# Designing a minibinder against a MarR family regulator

The target is a MarR family transcriptional regulator from Bacteroidia.

Target sequence: MKNDQEHIQKSAGRYISELSRAAHVYFKYEFKQYGIGHAQIITLLFISRNEGLSQLELGTLLNLDKSSVTSQLSLLESNGFILRKKSETDGRILQLFITHKTKTLLEPLKHVFSNWTETLLKGFSEIERNILFDYFERMRSNAKDKLTQLKQDD

Starting binder: MEYEEISLEEFEELLEEAEDFIVKPIYLEDGSKLYISPIIDEDGEERYVKVRASTDEEVVEALNFIYANSGFFLDVAYAYFFDEDFEELVLQ

In silico complex, binder last:
């Protein structure tokens, strides 16, 4: 609740910070119900986009050390989320693939994100939504331009 | 997960040692790993923490903690689902 009669100055940064915090809490609750950790979900997303990767290549993409990648993959394989297959070109290399179980897990994740948008925009008309997303894009562009300028001046 | 709160100054020093990536460990002399992260707690306060991990299980737990509490998970997931530029994600 905002008391307009106190002439409280509005801040875009304050609203953005508060909404970001709310999103963080929302997704923490939503992903708790999936039965795997956030790091495992990220690992599966990377493998899903890059099936056929080696463990070494995955570690590079995730910026993880070798033993951390090994720990993640062992957990995921034992729970049926990934498969490792020998490379046809180098039998010493194991290539990573997701399973059907993983595809079933990842499909509803997109709905968690769309449900958050619907929660925030409840009661907005389609016209209001279109205008709002135009404003978001303009703000993002302005921020990117400012940060580019600051990096050039630094 | 057991963590120790640290100052921003200490976080910045350790971040350089972690090669500027919060998911990369600092290797300690006893063979354990040290992870550092900004976090946002349930009250919305930004804090800086370090987490020691000595076993594979503790490494998994530390990474889960960082992804869940740092905002890093959402950055990666949004890029994956909505075709954002992946190069911006690796700049962290």
């Amino acid at each position: 609740m905002k008391n307009d009669q106190e002439h409280i100055q509005k801040s875009a940064g304050r609203y953005i910070s508060e909404l970001s915090r709310a999103a963080h809490v929302y997704f923490k609750y939503e992903f708790k119900q999936y039965g795997i950790g956030h790091a495992q979900i990220i690992t599966l997303l990377f493998i899903s986009r890059n099936e056929g990767l080696s463990q070494l290549e995955l570690g590079t993409l995730l910026n993880l050390d070798k033993s951390s990648v090994t720990s993640q993959l062992s957990l995921l394989e034992s729970n049926g989320f990934i498969l490792r297959k020998k490379s046809e070109t180098d039998g010493r290399i194991l290539q990573l693939f997701i399973t059907h179980k993983t595809k079933t897990l990842l499909e509803p994740l997109k709905h968690v994100f769309s449900n958050w948008t619907e929660t925030l925009l409840k009661g907005f008309s389609e016209i209001e939504r279109n205008i709002l997303f135009d404003y978001f894009e303009r703000m993002r562009s302005n921020a990117k331009d400012k940060l580019t300028q600051l990096k050039q001046d630094d | 997960m057991e963590y120790e709160e640290i100052s921003l100054e200490e976080f910045e020093e350790l971040l350089e040692e972690a090669e500027d990536f919060i998911v990369k460990p600092i290797y300690l002399e006893d063979g354990s790993k040290l992870y550092i992260s900004p976090i946002i707690d349930e009250d919305g306060e930004e804090r800086y923490v370090k987490v020691r991990a000595s076993t594979d299980e503790e490494v998994v737990e530390a990474l889960n903690f960082i992804y869940a509490n740092s905002g890093f998970f959402l950055d990666v997931a949004y890029a994956y689902f909505f075709d954002e530029d992946f190069e911006e994600l690796v700049l962290q």

All structures and binding effects described here are computed, not measured.

## 1. D43Q

Q: What happens when the binder's loop residue D43 becomes glutamine?

A: Predicted binding is unchanged. Neither side chain holds a steady contact with the target, so the charge probably matters little here. The starting design remains the parent, the design on which the next step builds.

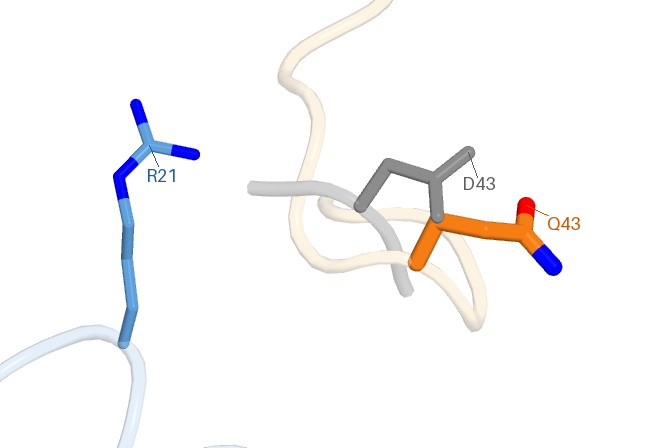
D43Q near target R21, with the old side chain gray, the new one orange and target residues blue. The close-ups each come from a single predicted structure, whose polar contacts are dashed; only those that persist from model to model count as bonds in the text.

## 2. Y78N

Q: What does Y78N do in the binder's third helix?

A: It leaves predicted affinity about level and is not kept. Tyrosine lies against target F27 and F113, while the smaller asparagine reaches only F113. The contact with F27 appears dispensable in this parent.

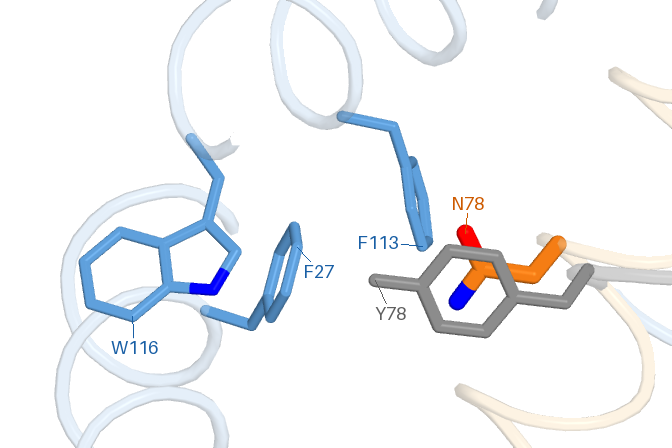
Y78N with target F27, F113 and W116.

## 3. F72W

Q: How does the design fare with F72W, in the same helix?

A: Predicted affinity is higher, and this becomes the parent. Phenylalanine has no steady target contact, whereas tryptophan rests on target I42. The larger ring may cover more nonpolar surface. Elsewhere, binder F82 meets target S114, while binder N64 and N69 lose hydrogen bonds to target Q40 and K28, respectively.

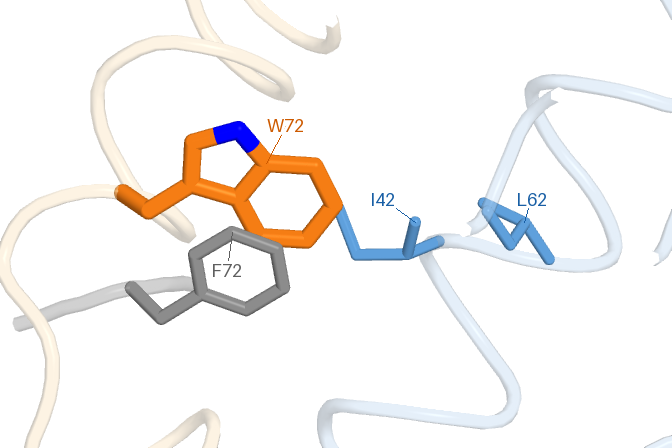
F72W with target I42 and L62, the old binder overlaid on the new pose.

## 4. A68H

Q: What follows from A68H in the binder's second helix?

A: Predicted binding is reduced, so alanine stays. Alanine sits against target H38, and its backbone hydrogen-bonds to target H24. Histidine touches target K28 and H38 but loses that bond, perhaps because its bulk shifts the backbone.

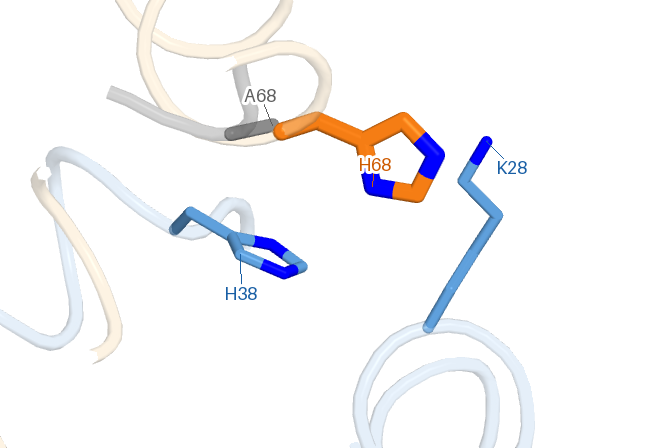
A68H with target K28 and H38, the old binder overlaid on the new pose.

## 5. K33E

Q: What if K33E reverses a charge on the binder's second strand?

A: The variant is about equal by the computed score and is set aside. Both lysine and glutamate hydrogen-bond to target S67, whose hydroxyl can accept or donate. That versatility may explain the tolerance.

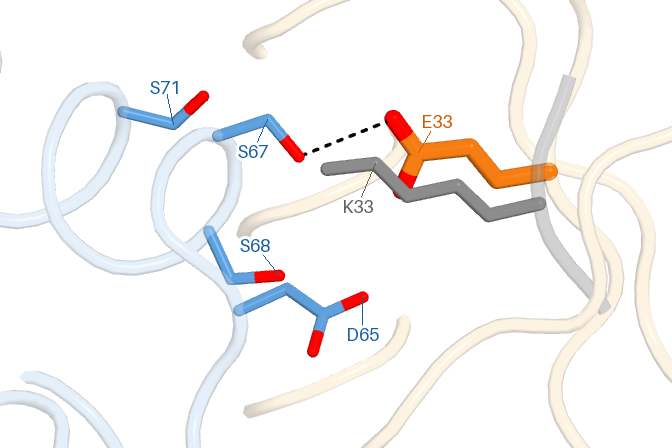
K33E with target D65, S67, S68 and S71.

## 6. L63S

Q: How does the binder's second helix respond to L63S?

A: Predicted binding holds steady, and the parent stays. Leucine presses against target L64 and Q72, while serine only grazes target A39 and Q72. Meanwhile, binder F21 gains contacts with target L64 and D65, and binder I22 forms a backbone hydrogen bond with target N63. This loop rearrangement may offset the loss.

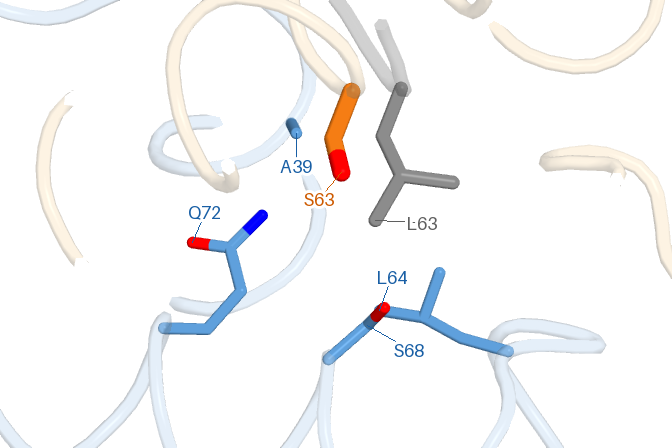
L63S with target A39, L64, S68 and Q72.

## 7. A68L and E87Q

Q: What comes of pairing A68L with E87Q, in the binder's fourth helix?

A: The pair lowers predicted affinity and is dropped. Leucine contacts target H24, K28 and H38 but, like histidine, loses the backbone bond to H24. Position 87 only brushes the target with either side chain. Crowding at 68 would fit both this result and step 4, though the substitutions are not separated here.

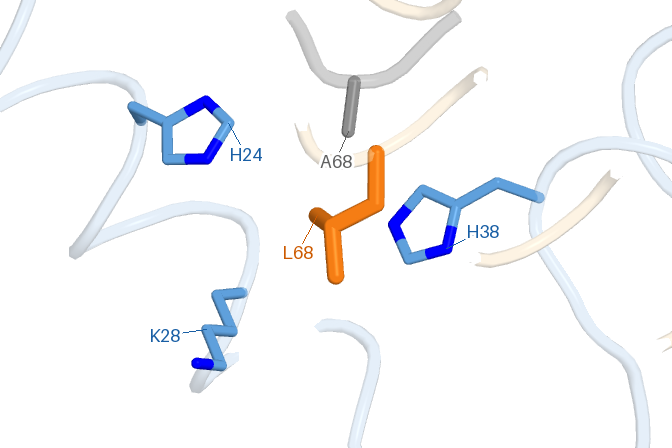
A68L with target H24, K28 and H38.

## 8. N64Q

Q: What is the effect of N64Q, which lengthens a side chain in the binder's second helix by one carbon?

A: Predicted affinity is far lower, so asparagine stays. Both amides lie against target G37 and hydrogen-bond to the backbone of target H38 and A39. These contacts do not explain the drop. One possibility is that bonding to a fairly rigid backbone demands a precise reach.

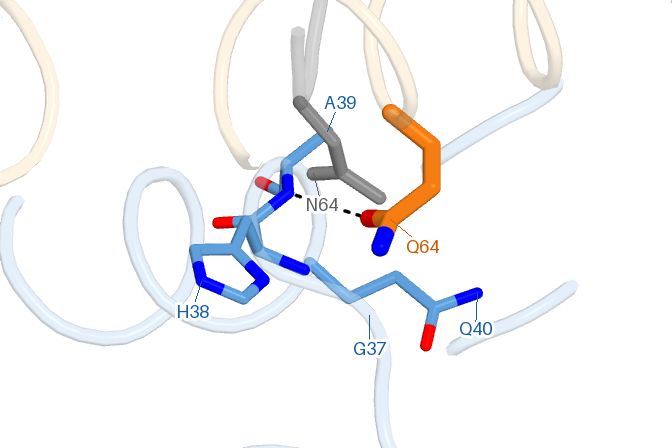
N64Q with target G37, H38, A39 and Q40.

## 9. F73L and E87P

Q: How do F73L, in the binder's third helix, and E87P fare together?

A: The variant is inferior by the computed score and is discarded. Phenylalanine spans target F31, H38, I41, I42 and F113; leucine keeps all but F113. Proline, like glutamate, barely reaches the target, but it could disturb the fourth helix. Either substitution might be responsible.

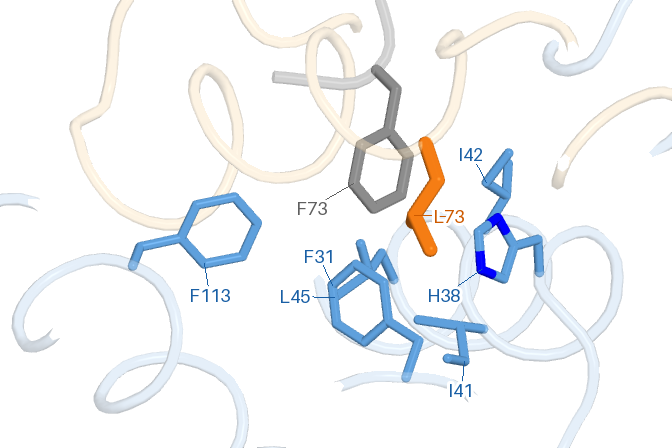
F73L with target F31, H38, I41, I42, L45 and F113.

## 10. Y78M

Q: What happens with methionine in place of binder Y78?

A: Predicted binding is reduced, and tyrosine stays. In this parent, tyrosine both touches target F113 and hydrogen-bonds to its backbone. Methionine contacts target F27 and F113 but lacks a hydroxyl for that bond. The loss may matter, although asparagine was tolerated in step 2, whose parent lacked the bond.

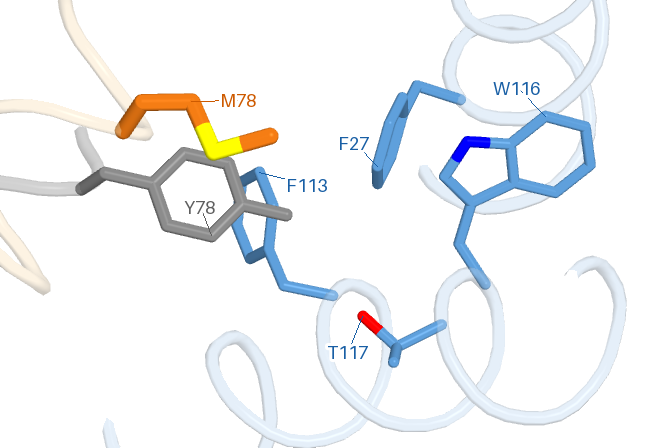
Y78M with target F27, F113, W116 and T117.

## 11. F73S and A77R

Q: What do F73S and A77R do together in the binder's third helix?

A: Predicted binding is sharply reduced, and neither is kept. The variant cannot be placed on the target with confidence, so its contacts are unknown. In the parent, F73 fills a largely hydrophobic patch and A77 sits against target F113. Removing the ring and adding a long, charged side chain could each spoil that fit.

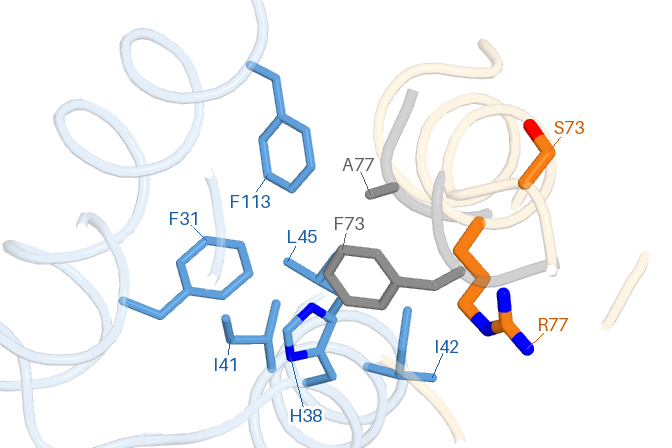
F73S and A77R overlaid on the parent's pose, with target F31, H38, I41, I42, L45 and F113.

## 12. Y27D and R47V

Q: What results from Y27D and R47V, on the binder's first and third strands?

A: Predicted binding is improved, and both are carried forward. Tyrosine hydrogen-bonds to target D65 and S67, whereas aspartate has no steady contact, and neither does either residue at 47. The gain may be indirect: binder F21 settles against target L64 and D65, and binder I22 bonds backbone to backbone with target N63. Those contacts also appeared in step 6 without a net gain, so the cause is uncertain.

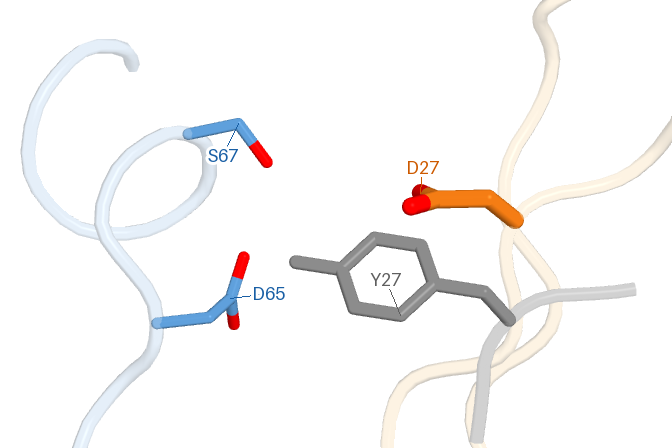
Y27D with target D65 and S67.

## 13. P25F

Q: How does P25F, on the binder's first strand, turn out?

A: The variant is superior by the computed score and becomes the parent. Both residues lie against target D65, but phenylalanine offers more surface and frees the backbone from proline's ring. That may help the interface settle: binder I22 now touches target L64, binder V60 reaches target Q72, and binder L74 meets target H24.

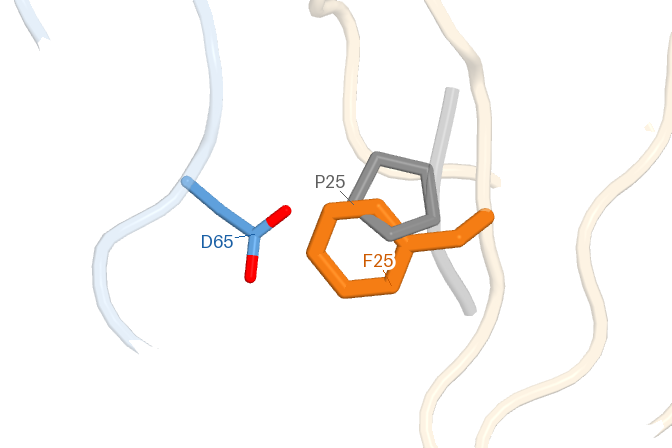
P25F with target D65.

## 14. V59T

Q: What does V59T change in the binder's second helix?

A: Predicted affinity hardly moves, so valine stays. The two side chains have similar shapes, and both rest on target S68 and S71. Threonine's hydroxyl gains no hydrogen bond to either serine.

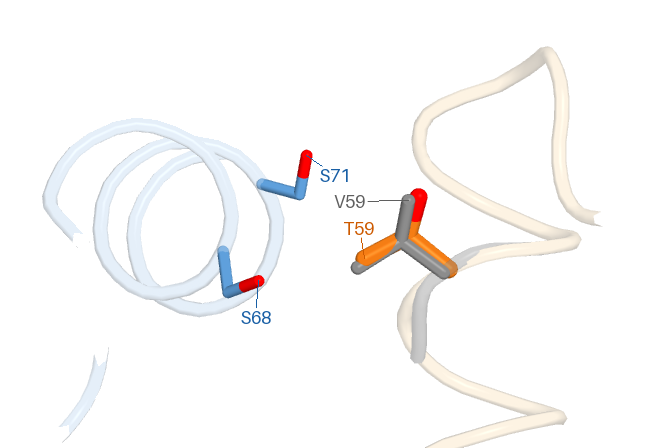
V59T with target S68 and S71.

## 15. K33V and Y67F

Q: What happens when K33V joins Y67F, in the binder's second helix?

A: Predicted affinity is lower, and the parent is retained. Lysine here forms a salt bridge with target D65 and a hydrogen bond to target S67; valine makes neither. Phenylalanine preserves tyrosine's contacts with target H38, A39 and I42 and adds target L64. The lost polar contacts are a plausible cause, but the pair leaves this unproven.

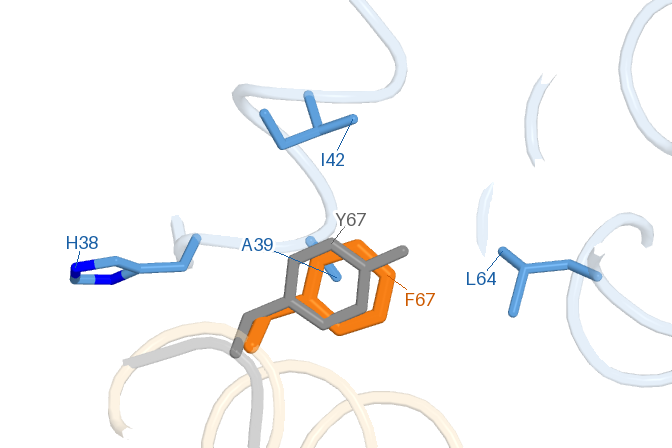
Y67F with target H38, A39, I42 and L64.

## 16. E87D

Q: What is the effect of shortening binder E87 to aspartate?

A: Predicted binding is unchanged, and glutamate stays. Neither acid contacts the target steadily. Nearby, binder F86 and L91 gain contact with target F46 while binder D83 loses its salt bridge to target R49, shifts that may cancel.

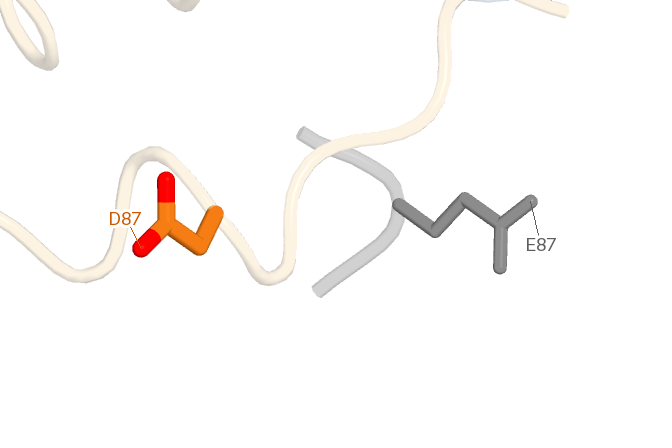
E87D, with the old binder overlaid on the new pose and no target residue close enough to draw.

## What the target wants

The best design comes from step 13 and carries P25F, Y27D, R47V and F72W. Its predicted affinity is far higher than the starting design's, and its interface is modelled with confidence.

Final binder: MEYEEISLEEFEELLEEAEDFIVKFIDLEDGSKLYISPIIDEDGEEVYVKVRASTDEEVVEALNFIYANSGWFLDVAYAYFFDEDFEELVLQ

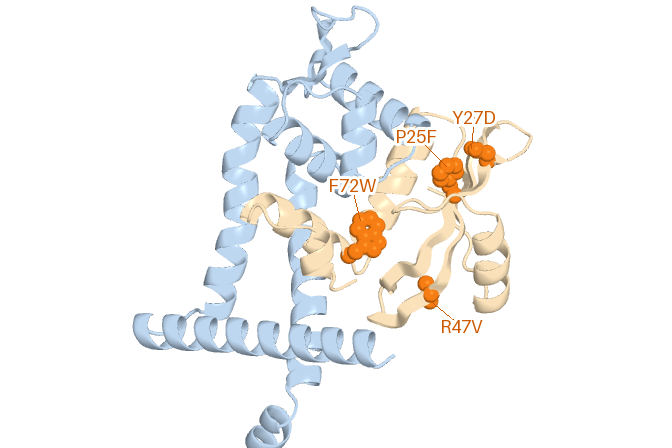
The final complex, with the target pale blue, the binder pale orange and the substituted side chains as orange spheres.

The predictions favor a hydrophobic face on the binder's third helix. Binder F73 covers target F31, H38 and I42, while binder A77, Y78 and F81 gather around target F113. Keeping 73 aromatic, 77 small and 78 tyrosine is the safer choice. Tryptophan is favored at 72, although its contact with target I42 does not persist in the final design.

In the binder's second helix, the predictions favor asparagine at 64 for bonding to the target backbone, an aromatic ring at 67 and small alanine at 68. Around target N63 to S67, they favor the binder's nonpolar F21, I22 and F25, with K33 supplying a salt bridge. Binder D27 and V47 are favored as a pair, without steady contacts of their own.

The changes to avoid, on these predictions, are a longer amide at 64, bulk at 68, the loss of polar contact at 33 and, above all, combining a small polar residue at 73 with a long, charged one at 77.